Point edits in a minibinder against a Pasteurellaceae tetratricopeptide repeat protein

The starting design was a 70-residue minibinder that laid two helices against a largely helical patch of its target, a tetratricopeptide repeat protein from Pasteurellaceae. All structures and effects on binding were computed, and none was measured.

Target sequence: MLELLFLLLPIAAAYGWYMGHRSAKKDQDDISNKLSRDYVAGVNFLLSNQTDKAVDLFLDMLQKQEVENEIESNSQFEAELTLGNLFRSRGEVDRALRIHQALDRSPHYSFEQKLLAKQQLAKDFMTIGFYDRAENLYIMLVDEPDFAENALQQLLVIYQKRKNGRMQLI

Starting binder sequence: DEEKERRRRRIIKILKKVKKLLRSGSASRSIRSIAKEVIEVAEDIAEDDDDDDEMKELIKELKKELKKKK

A model of the two together, with the target as the first chain:
């Protein structure tokens, strides 16, 4: 009798822990999957050249999160970053700058996320020809190994634009 | 004149960062190729200046670092 009881207790504890863990993970995964599906739908609109639908979807996602008072997540950061990139590609660089600057200044995002925002902000400045501001950001990004290659390439582009402009005047 | 000196200081800063990146051992083939282009830019600037020992020294150090990996 006691031997069967000792065998059942570990099994019951493991089953209860597994079911409790699975239930909590399932609820977390359902919320994360919903946000991920909306993000993927937005990306699919971009791949189908339906940029206006993608913008509308990302704006709706951000408004819905704000109303529901959703917790900050990687999906929220990715949606905002992508929205800024879409505004830049549509020629609305002023809106892109505001979004990317807000991401960089946010207290809620990680250092690595802020580096991504800085990289996009530098691209925004490149697009409108603010090469001095872009250069300052890329010089900072060179210190980070994951960002150094792109930063150095863009710094070379800036220097070539300045060199070619001088030669054209002569 | 102030603009030229500011640009020279920025290039020296970039050369120092490239040297650190090459010494870290994580430099990719693409980074090594970009470093060669940065050196070419710095050499052009150093040729226009009569006496820029700091930039010339950094250029020599960077060329040495590029030769260490085959």
């Amino acid at each position: 009798m006691l031997e069967l009881l000792f065998l059942l207790l570990p099994i019951a504890a493991a089953y209860g822990w597994y079911m409790g863990h699975r239930s909590a993970k399932k609820d977390q995964d359902d919320i994360s999957n919903k946000l991920s599906r909306d993000y993927v739908a937005g990306v699919n609109f971009l791949l189908s050249n339906q940029t206006d639908k993608a913008v509308d979807l990302f704006l709706d996602m951000l408004q819905k999160q704000e109303v529901e008072n959703e917790i900050e997540s990687n999906s929220q950061f990715e949606a905002e970053l992508t929205l800024g990139n879409l505004f830049r590609s549509r020629g609305e660089v002023d809106r892109a700058l505001r979004i990317h600057q807000a991401l960089d200044r946010s207290p809620h995002y990680s250092f690595e996320q802020k580096l991504l925002a800085k990289q996009q902000l530098a691209k925004d400045f490149m697009t409108i020809g603010f090469y001095d501001r872009a250069e300052n950001l890329y010089i900072m990004l060179v210190d980070e190994p994951d960002f150094a290659e792109n930063a150095l390439q863009q710094l070379l582009v800036i220097y070539q634009k300045r060199k070619n402009g001088r030669m054209q005047l002569i | 004149d102030e603009e030229k000196e500011r640009r020279r200081r920025r290039i020296i800063k970039i050369l120092k960062k490239v040297k650190k990146l090459l010494r870290s051992g994580s430099a990719s083939r693409s980074i090594r190729s970009i470093a060669k282009e940065v050196i070419e830019v710095a050499e052009d600037i150093a040729e226009d200046d009569d006496d820029d020992d700091e930039m010339k020294e950094l250029i020599k150090e960077l060329k040495k670092e590029l030769k260490k990996k085959k």

On binder helix 1, Ile14, Val18 and Leu21 rested on target Ile139, Leu155, Leu152 and Ala148. Binder Arg10 and Lys17 formed salt bridges with target Glu135 and Asp143, while Arg7 and Arg10 lay near target Arg166 and Arg162, respectively. Binder helix 2, from Ser30 to Val38, covered target Glu149, Leu152, Gln153 and Leu156. Each mutant carried one binder edit and was compared with the template, the best design up to that point.

Mutant 1. The edit p.Arg7Asp was predicted to stabilize the complex. In helix 1, Arg7 had held a positive charge close to target Arg166. Asp7 formed a salt bridge with that arginine and also packed against target Tyr159, although binder Lys17 lost contact with target Ile139. Exchanging repulsion for attraction probably accounted for the gain, and the mutant became the template.

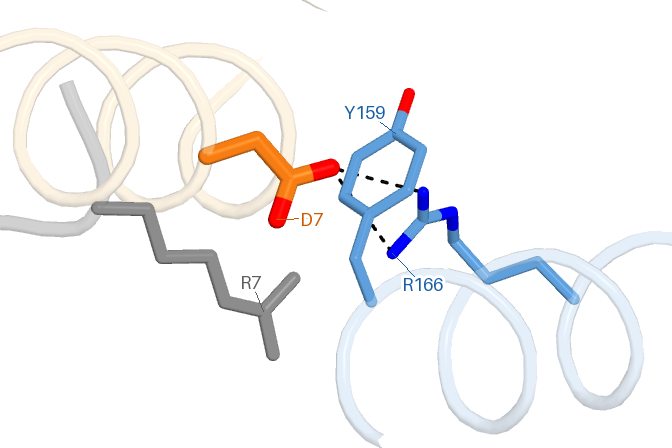
The p.Arg7Asp site with target Tyr159 and Arg166, showing the old side chain in gray, the new one in orange and target residues in blue. In every panel, a dashed line is a polar contact in that particular model; a bond that most other predictions lack is treated as absent in the text.

Mutant 2. With p.Glu3Arg, affinity was expected to fall. Glu3, near the start of helix 1, had leaned on target Arg166, whereas the arginine variant could not be placed reliably. A positive charge probably suited this basic part of the target poorly. Glu3 was kept.

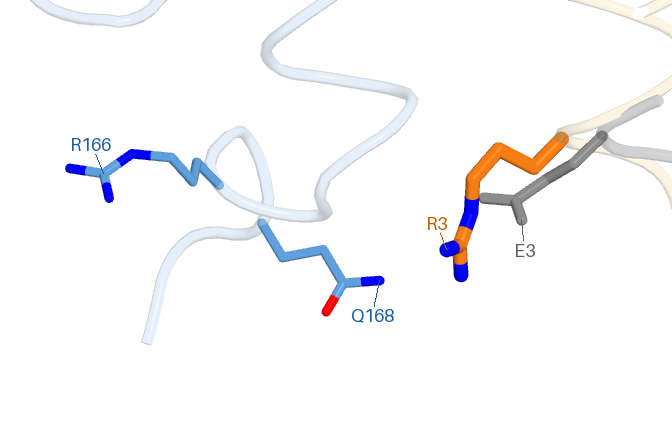
The p.Glu3Arg site with target Arg166 and Gln168.

Mutant 3. The helix 2 edit p.Ser30His was predicted to be deleterious. Ser30 had sat against target Glu149, and no dependable binding mode emerged with histidine. The ring may have been too bulky for a space that accommodated serine, and the edit was dropped.

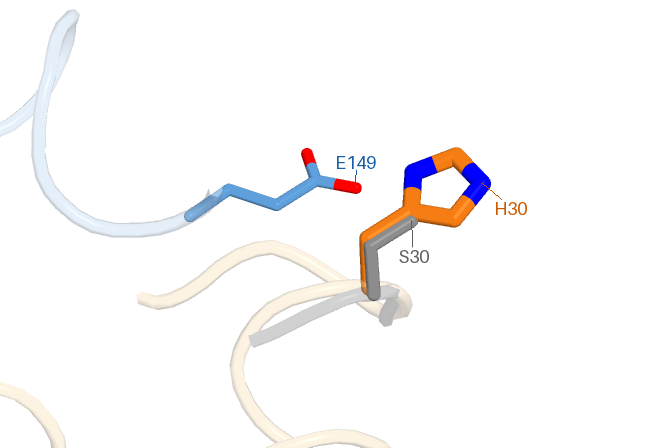
The p.Ser30His site with target Glu149.

Mutant 4. Introducing p.Asp7Lys was predicted to destabilize the complex. It removed the carboxylate that had paired with target Arg166 beside Tyr159, and the binder's position became uncertain. Renewed repulsion from Arg166 was a likely contributor, though it did not explain why the starting arginine had still allowed a defined placement. The template was unchanged.

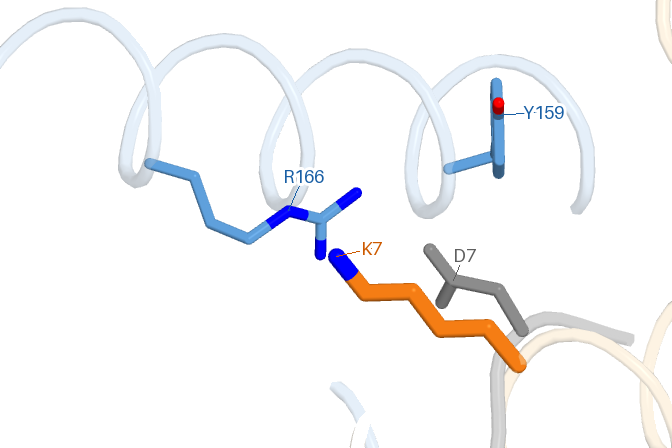
The p.Asp7Lys variant laid onto the earlier design's pose, with target Tyr159 and Arg166.

Mutant 5. The edit p.Asp7Gly was expected to reduce affinity. Glycine had no side chain to reach target Tyr159 or Arg166, and the model gave no trustworthy arrangement. This suggested that aspartate contributed more than relief from repulsion, although glycine also tends to weaken helices. Asp7 stayed.

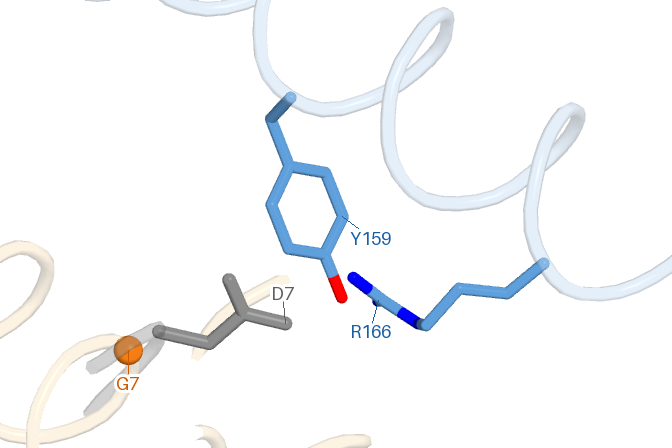
The p.Asp7Gly variant laid onto the earlier design's pose, with target Tyr159 and Arg166.

Mutant 6. A deleterious effect was predicted for p.Lys17Gln. Lys17, further along helix 1, had touched target Asp143, a loop residue, and formed a salt bridge with it. The glutamine variant had no well-defined position on the target, plausibly because a neutral amide could not replace the charge pair. Lys17 was retained.

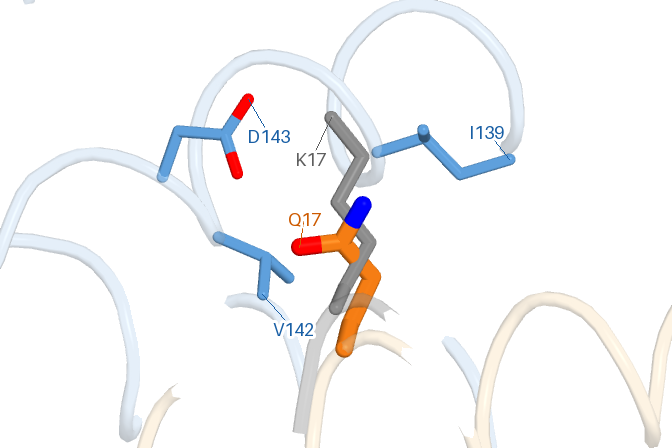
The p.Lys17Gln site with target Ile139, Val142 and Asp143.

Mutant 7. The helix 1 edit p.Lys13Phe was predicted to stabilize the complex greatly. Lys13 had contacted only target Ile139, while Phe13 covered both Ile139 and Val142. A flat, nonpolar ring probably suited these aliphatic side chains better than a flexible, charged chain. Elsewhere, binder Glu3 gained a salt bridge with target Arg166, Ile14 reached target Leu156, and Ser28 hydrogen-bonded to target Glu149. Binder Arg10 lost a salt bridge with target Asp132, and binder Lys17 and Ser30 no longer packed against Asp143 and Glu149, respectively. The mutant became the template.

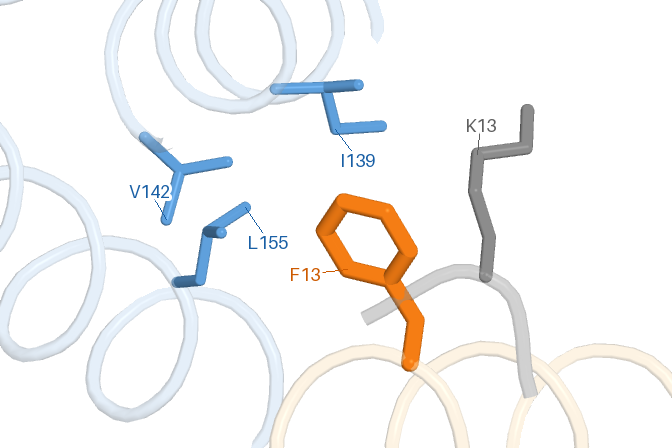
The p.Lys13Phe site with target Ile139, Val142 and Leu155.

Mutant 8. Affinity was expected to drop sharply with p.Phe13Met. Methionine kept the contact with target Ile139 but missed Val142. Binder Ser30 and Ile34 settled against target Glu149, while Ser28 lost its hydrogen bond there and binder Ile14 and Glu37 left target Leu156. Nonpolar character alone thus appeared insufficient at position 13, and Phe13 was kept.

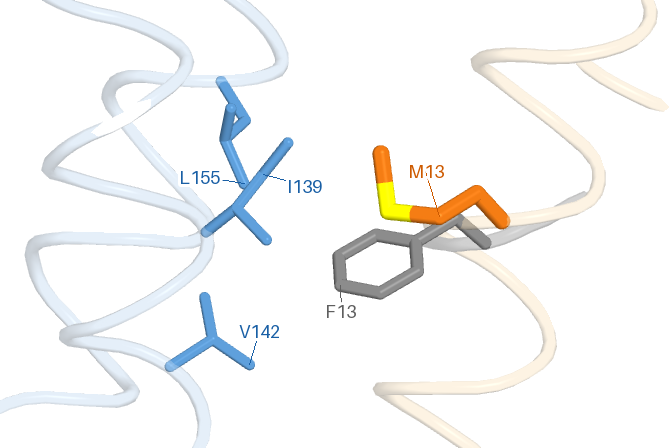
The p.Phe13Met site with target Ile139, Val142 and Leu155.

Mutant 9. The edit p.Ile11Met was predicted to be strongly deleterious. Both residues packed from helix 1 against target Tyr159. Binder Leu21 and Ile34 gained contacts with target Leu152 and Glu149, respectively, and Ile14 lost target Leu156. These shifts did not explain so large a penalty, although the branched, more rigid isoleucine may have fitted the tyrosine better. The edit was discarded.

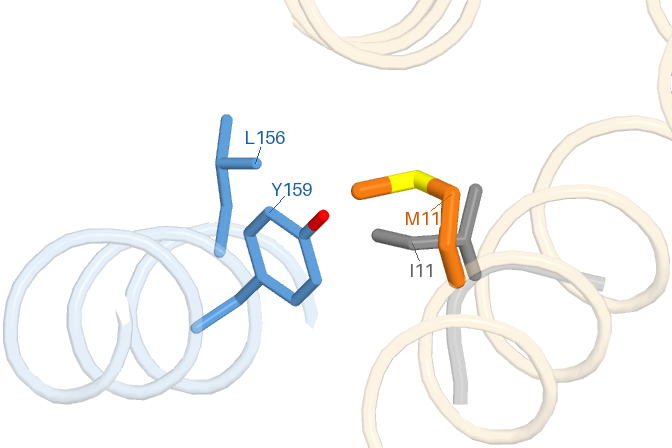
The p.Ile11Met site with target Leu156 and Tyr159.

Mutant 10. Marked destabilization of the complex was predicted for p.Ile11Ser. A small hydroxyl side chain replaced the hydrocarbon that had lain against target Tyr159, and the binder could not be positioned with confidence. Together with the methionine result, this suggested a need for both nonpolar bulk and a particular shape. Ile11 remained.

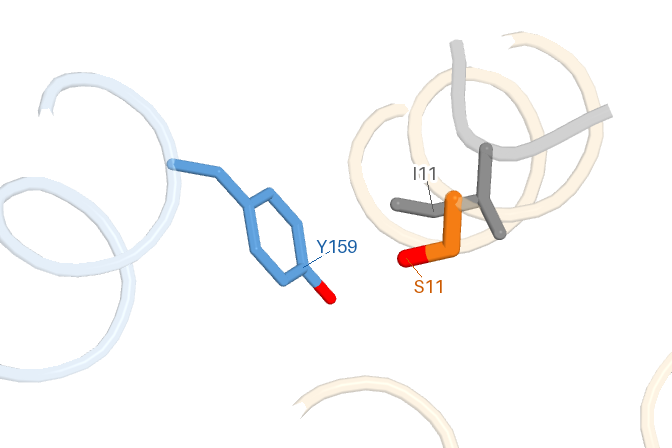
The p.Ile11Ser site with target Tyr159.

Mutant 11. The helix 2 edit p.Ile34Tyr was predicted to be roughly neutral. Ile34 had rested on target Leu152 and Gln153. Tyr34 kept these contacts, reached target Leu156 and hydrogen-bonded to the Leu152 backbone, while binder Ile14 lost Leu156. The site evidently had room for a ring, but the added contacts brought no clear computed benefit, so the template kept Ile34.

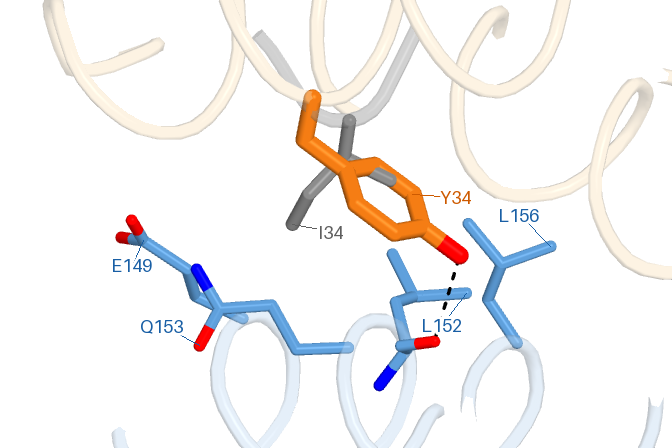
The p.Ile34Tyr site with target Glu149, Leu152, Gln153 and Leu156.

Mutant 12. Tested again, now on the Phe13 template, p.Asp7Lys was expected to reduce affinity severely. With lysine in place of the aspartate that engaged target Tyr159 and Arg166, the binder again lacked a reliable placement. The added packing at position 13 apparently could not compensate for this charge reversal, and the edit was not adopted.

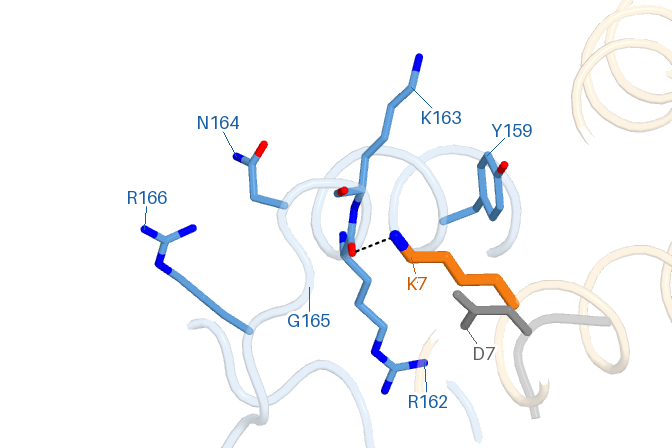
The p.Asp7Lys site with target Tyr159, Arg162, Lys163 and Arg166.

Mutant 13. For p.Asp7Trp, the predicted effect was strongly deleterious. An indole could in principle stack on target Tyr159 or Arg166, but it could not supply the salt bridge of Asp7, and no convincing complex was modelled. All the variants at this position were consistent with a preference for a small acidic side chain. Asp7 was kept.

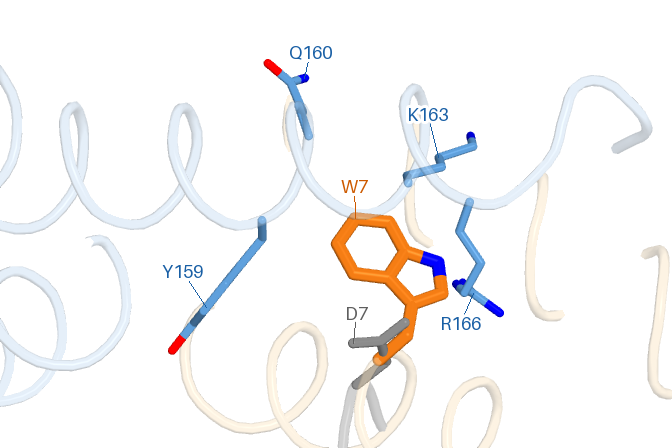
The p.Asp7Trp site with target Tyr159, Gln160, Lys163 and Arg166.

Mutant 14. The helix 1 edit p.Arg10Asn was predicted to destabilize the complex substantially. Arg10 had packed against target Glu135 and Arg162, forming a salt bridge with the former despite the like charge of the latter. The shorter Asn10 made only a hydrogen bond to Glu135, and binder Phe13 slipped off target Val142. The lost packing may have mattered, and the template retained Arg10.

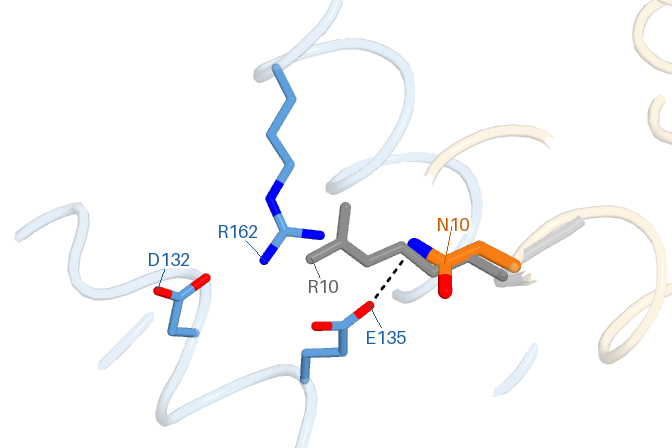
The p.Arg10Asn site with target Asp132, Glu135 and Arg162.

Mutant 15. A reduction in affinity was expected from p.Phe13Ile. Isoleucine touched target Ile139 but not Val142. Binder Arg10 regained its salt bridge with target Asp132 and Ser30 its packing against target Glu149, while the contacts of binder Ile14 with Leu156 and Ser28 with Glu149 disappeared. Of the residues tried here, only phenylalanine spanned Ile139 and Val142, which probably underlay its advantage. It stayed in the template.

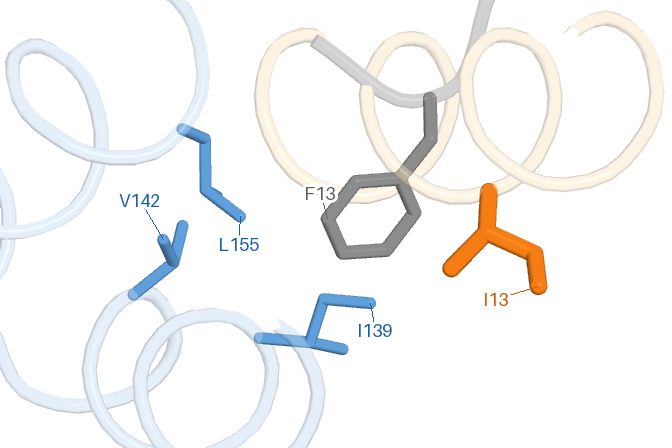
The p.Phe13Ile site with target Ile139, Val142 and Leu155.

Mutant 16. The edit p.Arg10Lys was predicted to be highly deleterious. Lysine preserved the salt bridge with target Glu135 and the like charge near target Arg162, but packed against neither. Binder Ile34 also lost target Leu152. Positive charge alone therefore seemed unable to substitute for the fit of arginine, and the edit was dropped.

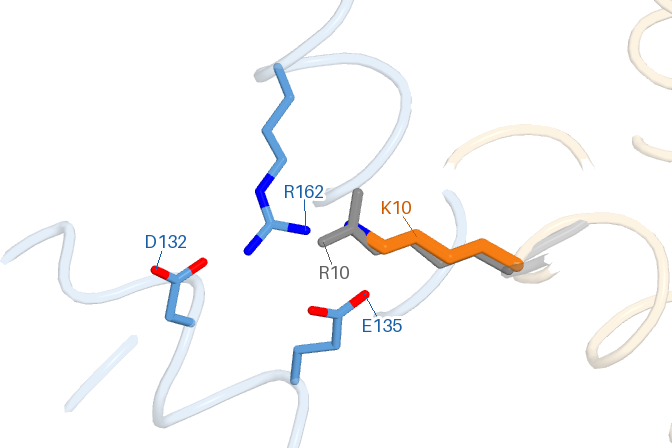
The p.Arg10Lys site with target Asp132, Glu135 and Arg162.

Mutant 17. Little change in affinity was expected with p.Arg10Met. Methionine gave up the salt bridge with target Glu135 and the contact with Arg162, but it avoided the repulsion from that arginine and packed against Glu135 and Tyr159. Arginine and methionine both packed against the target, whereas asparagine and lysine did not, suggesting that fit mattered more than charge here. Without a predicted gain, Arg10 was retained.

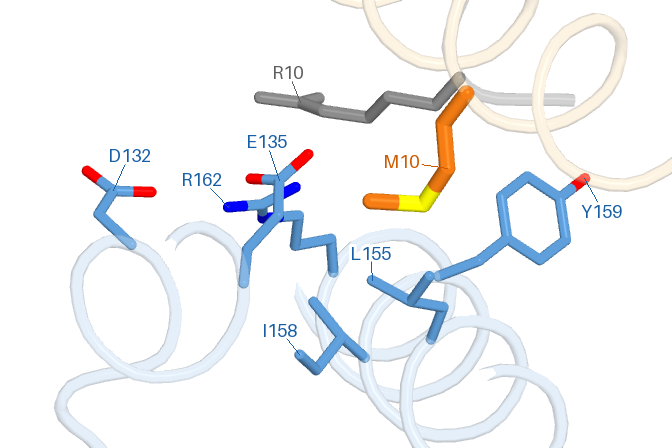
The p.Arg10Met site with target Asp132, Glu135, Tyr159 and Arg162.

Mutant 18. The helix 2 edit p.Val41Glu was expected to enhance affinity. Val41 had touched only target Tyr159. Glu41 kept that contact and added a hydrogen bond to target Gln160 and a salt bridge with target Lys163. Binder Lys17 gained target Leu152, while Ile14 and Ile34 lost Leu156 and Leu152, respectively. Glutamate probably suited the site because its methylene groups could lie on the ring while its carboxylate reached the polar residues beyond. The mutant became the template.

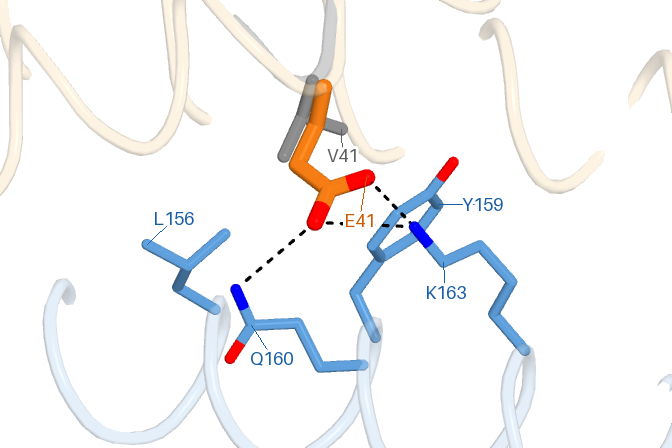
The p.Val41Glu site with target Leu156, Tyr159, Gln160 and Lys163.

The best design overall was mutant 18, which combined p.Arg7Asp, p.Lys13Phe and p.Val41Glu. Its interface was modelled with confidence, and it was predicted to form a far more stable complex than the starting design.

Final binder sequence: DEEKERDRRRIIFILKKVKKLLRSGSASRSIRSIAKEVIEEAEDIAEDDDDDDEMKELIKELKKELKKKK

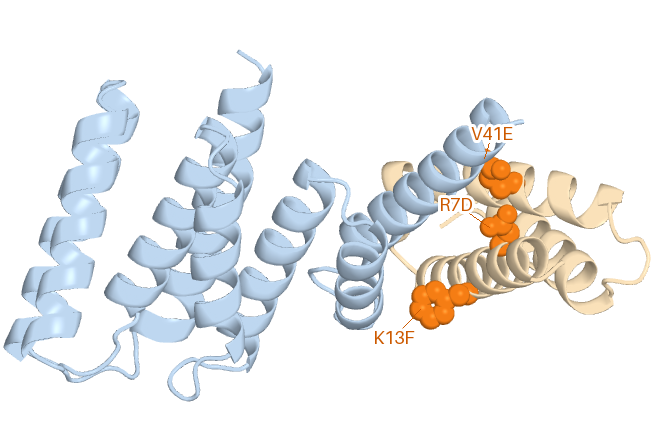
The whole final complex, with the target in pale blue, the binder in pale orange and the side chains that differ from the start as orange spheres.

Overall, the predictions favored a binder that covered the target's nonpolar surface and matched the charges around it. The preferred residues were an aromatic Phe13 across target Ile139 and Val142, and a branched Ile11 against target Tyr159. Binder Ile14, Val18, Leu21 and Val38 completed the nonpolar face over target Leu155, Leu152, Ala148 and Leu156, but were not varied. At the basic end of the site, the predictions favored acids, with Glu3 and Asp7 facing target Arg166 and Glu41 facing Gln160 and Lys163. Elsewhere they favored Lys17 opposite target Asp143, a small Ser30 beside target Glu149, and arginine or methionine packed against target Glu135 at position 10. Position 34 tolerated isoleucine or tyrosine.

The predictions disfavored positive charge near target Arg166, glycine or tryptophan at binder position 7, and asparagine or lysine at position 10. They also disfavored methionine or serine at position 11, side chains at position 13 that missed Val142, loss of the charge at position 17, and histidine at position 30.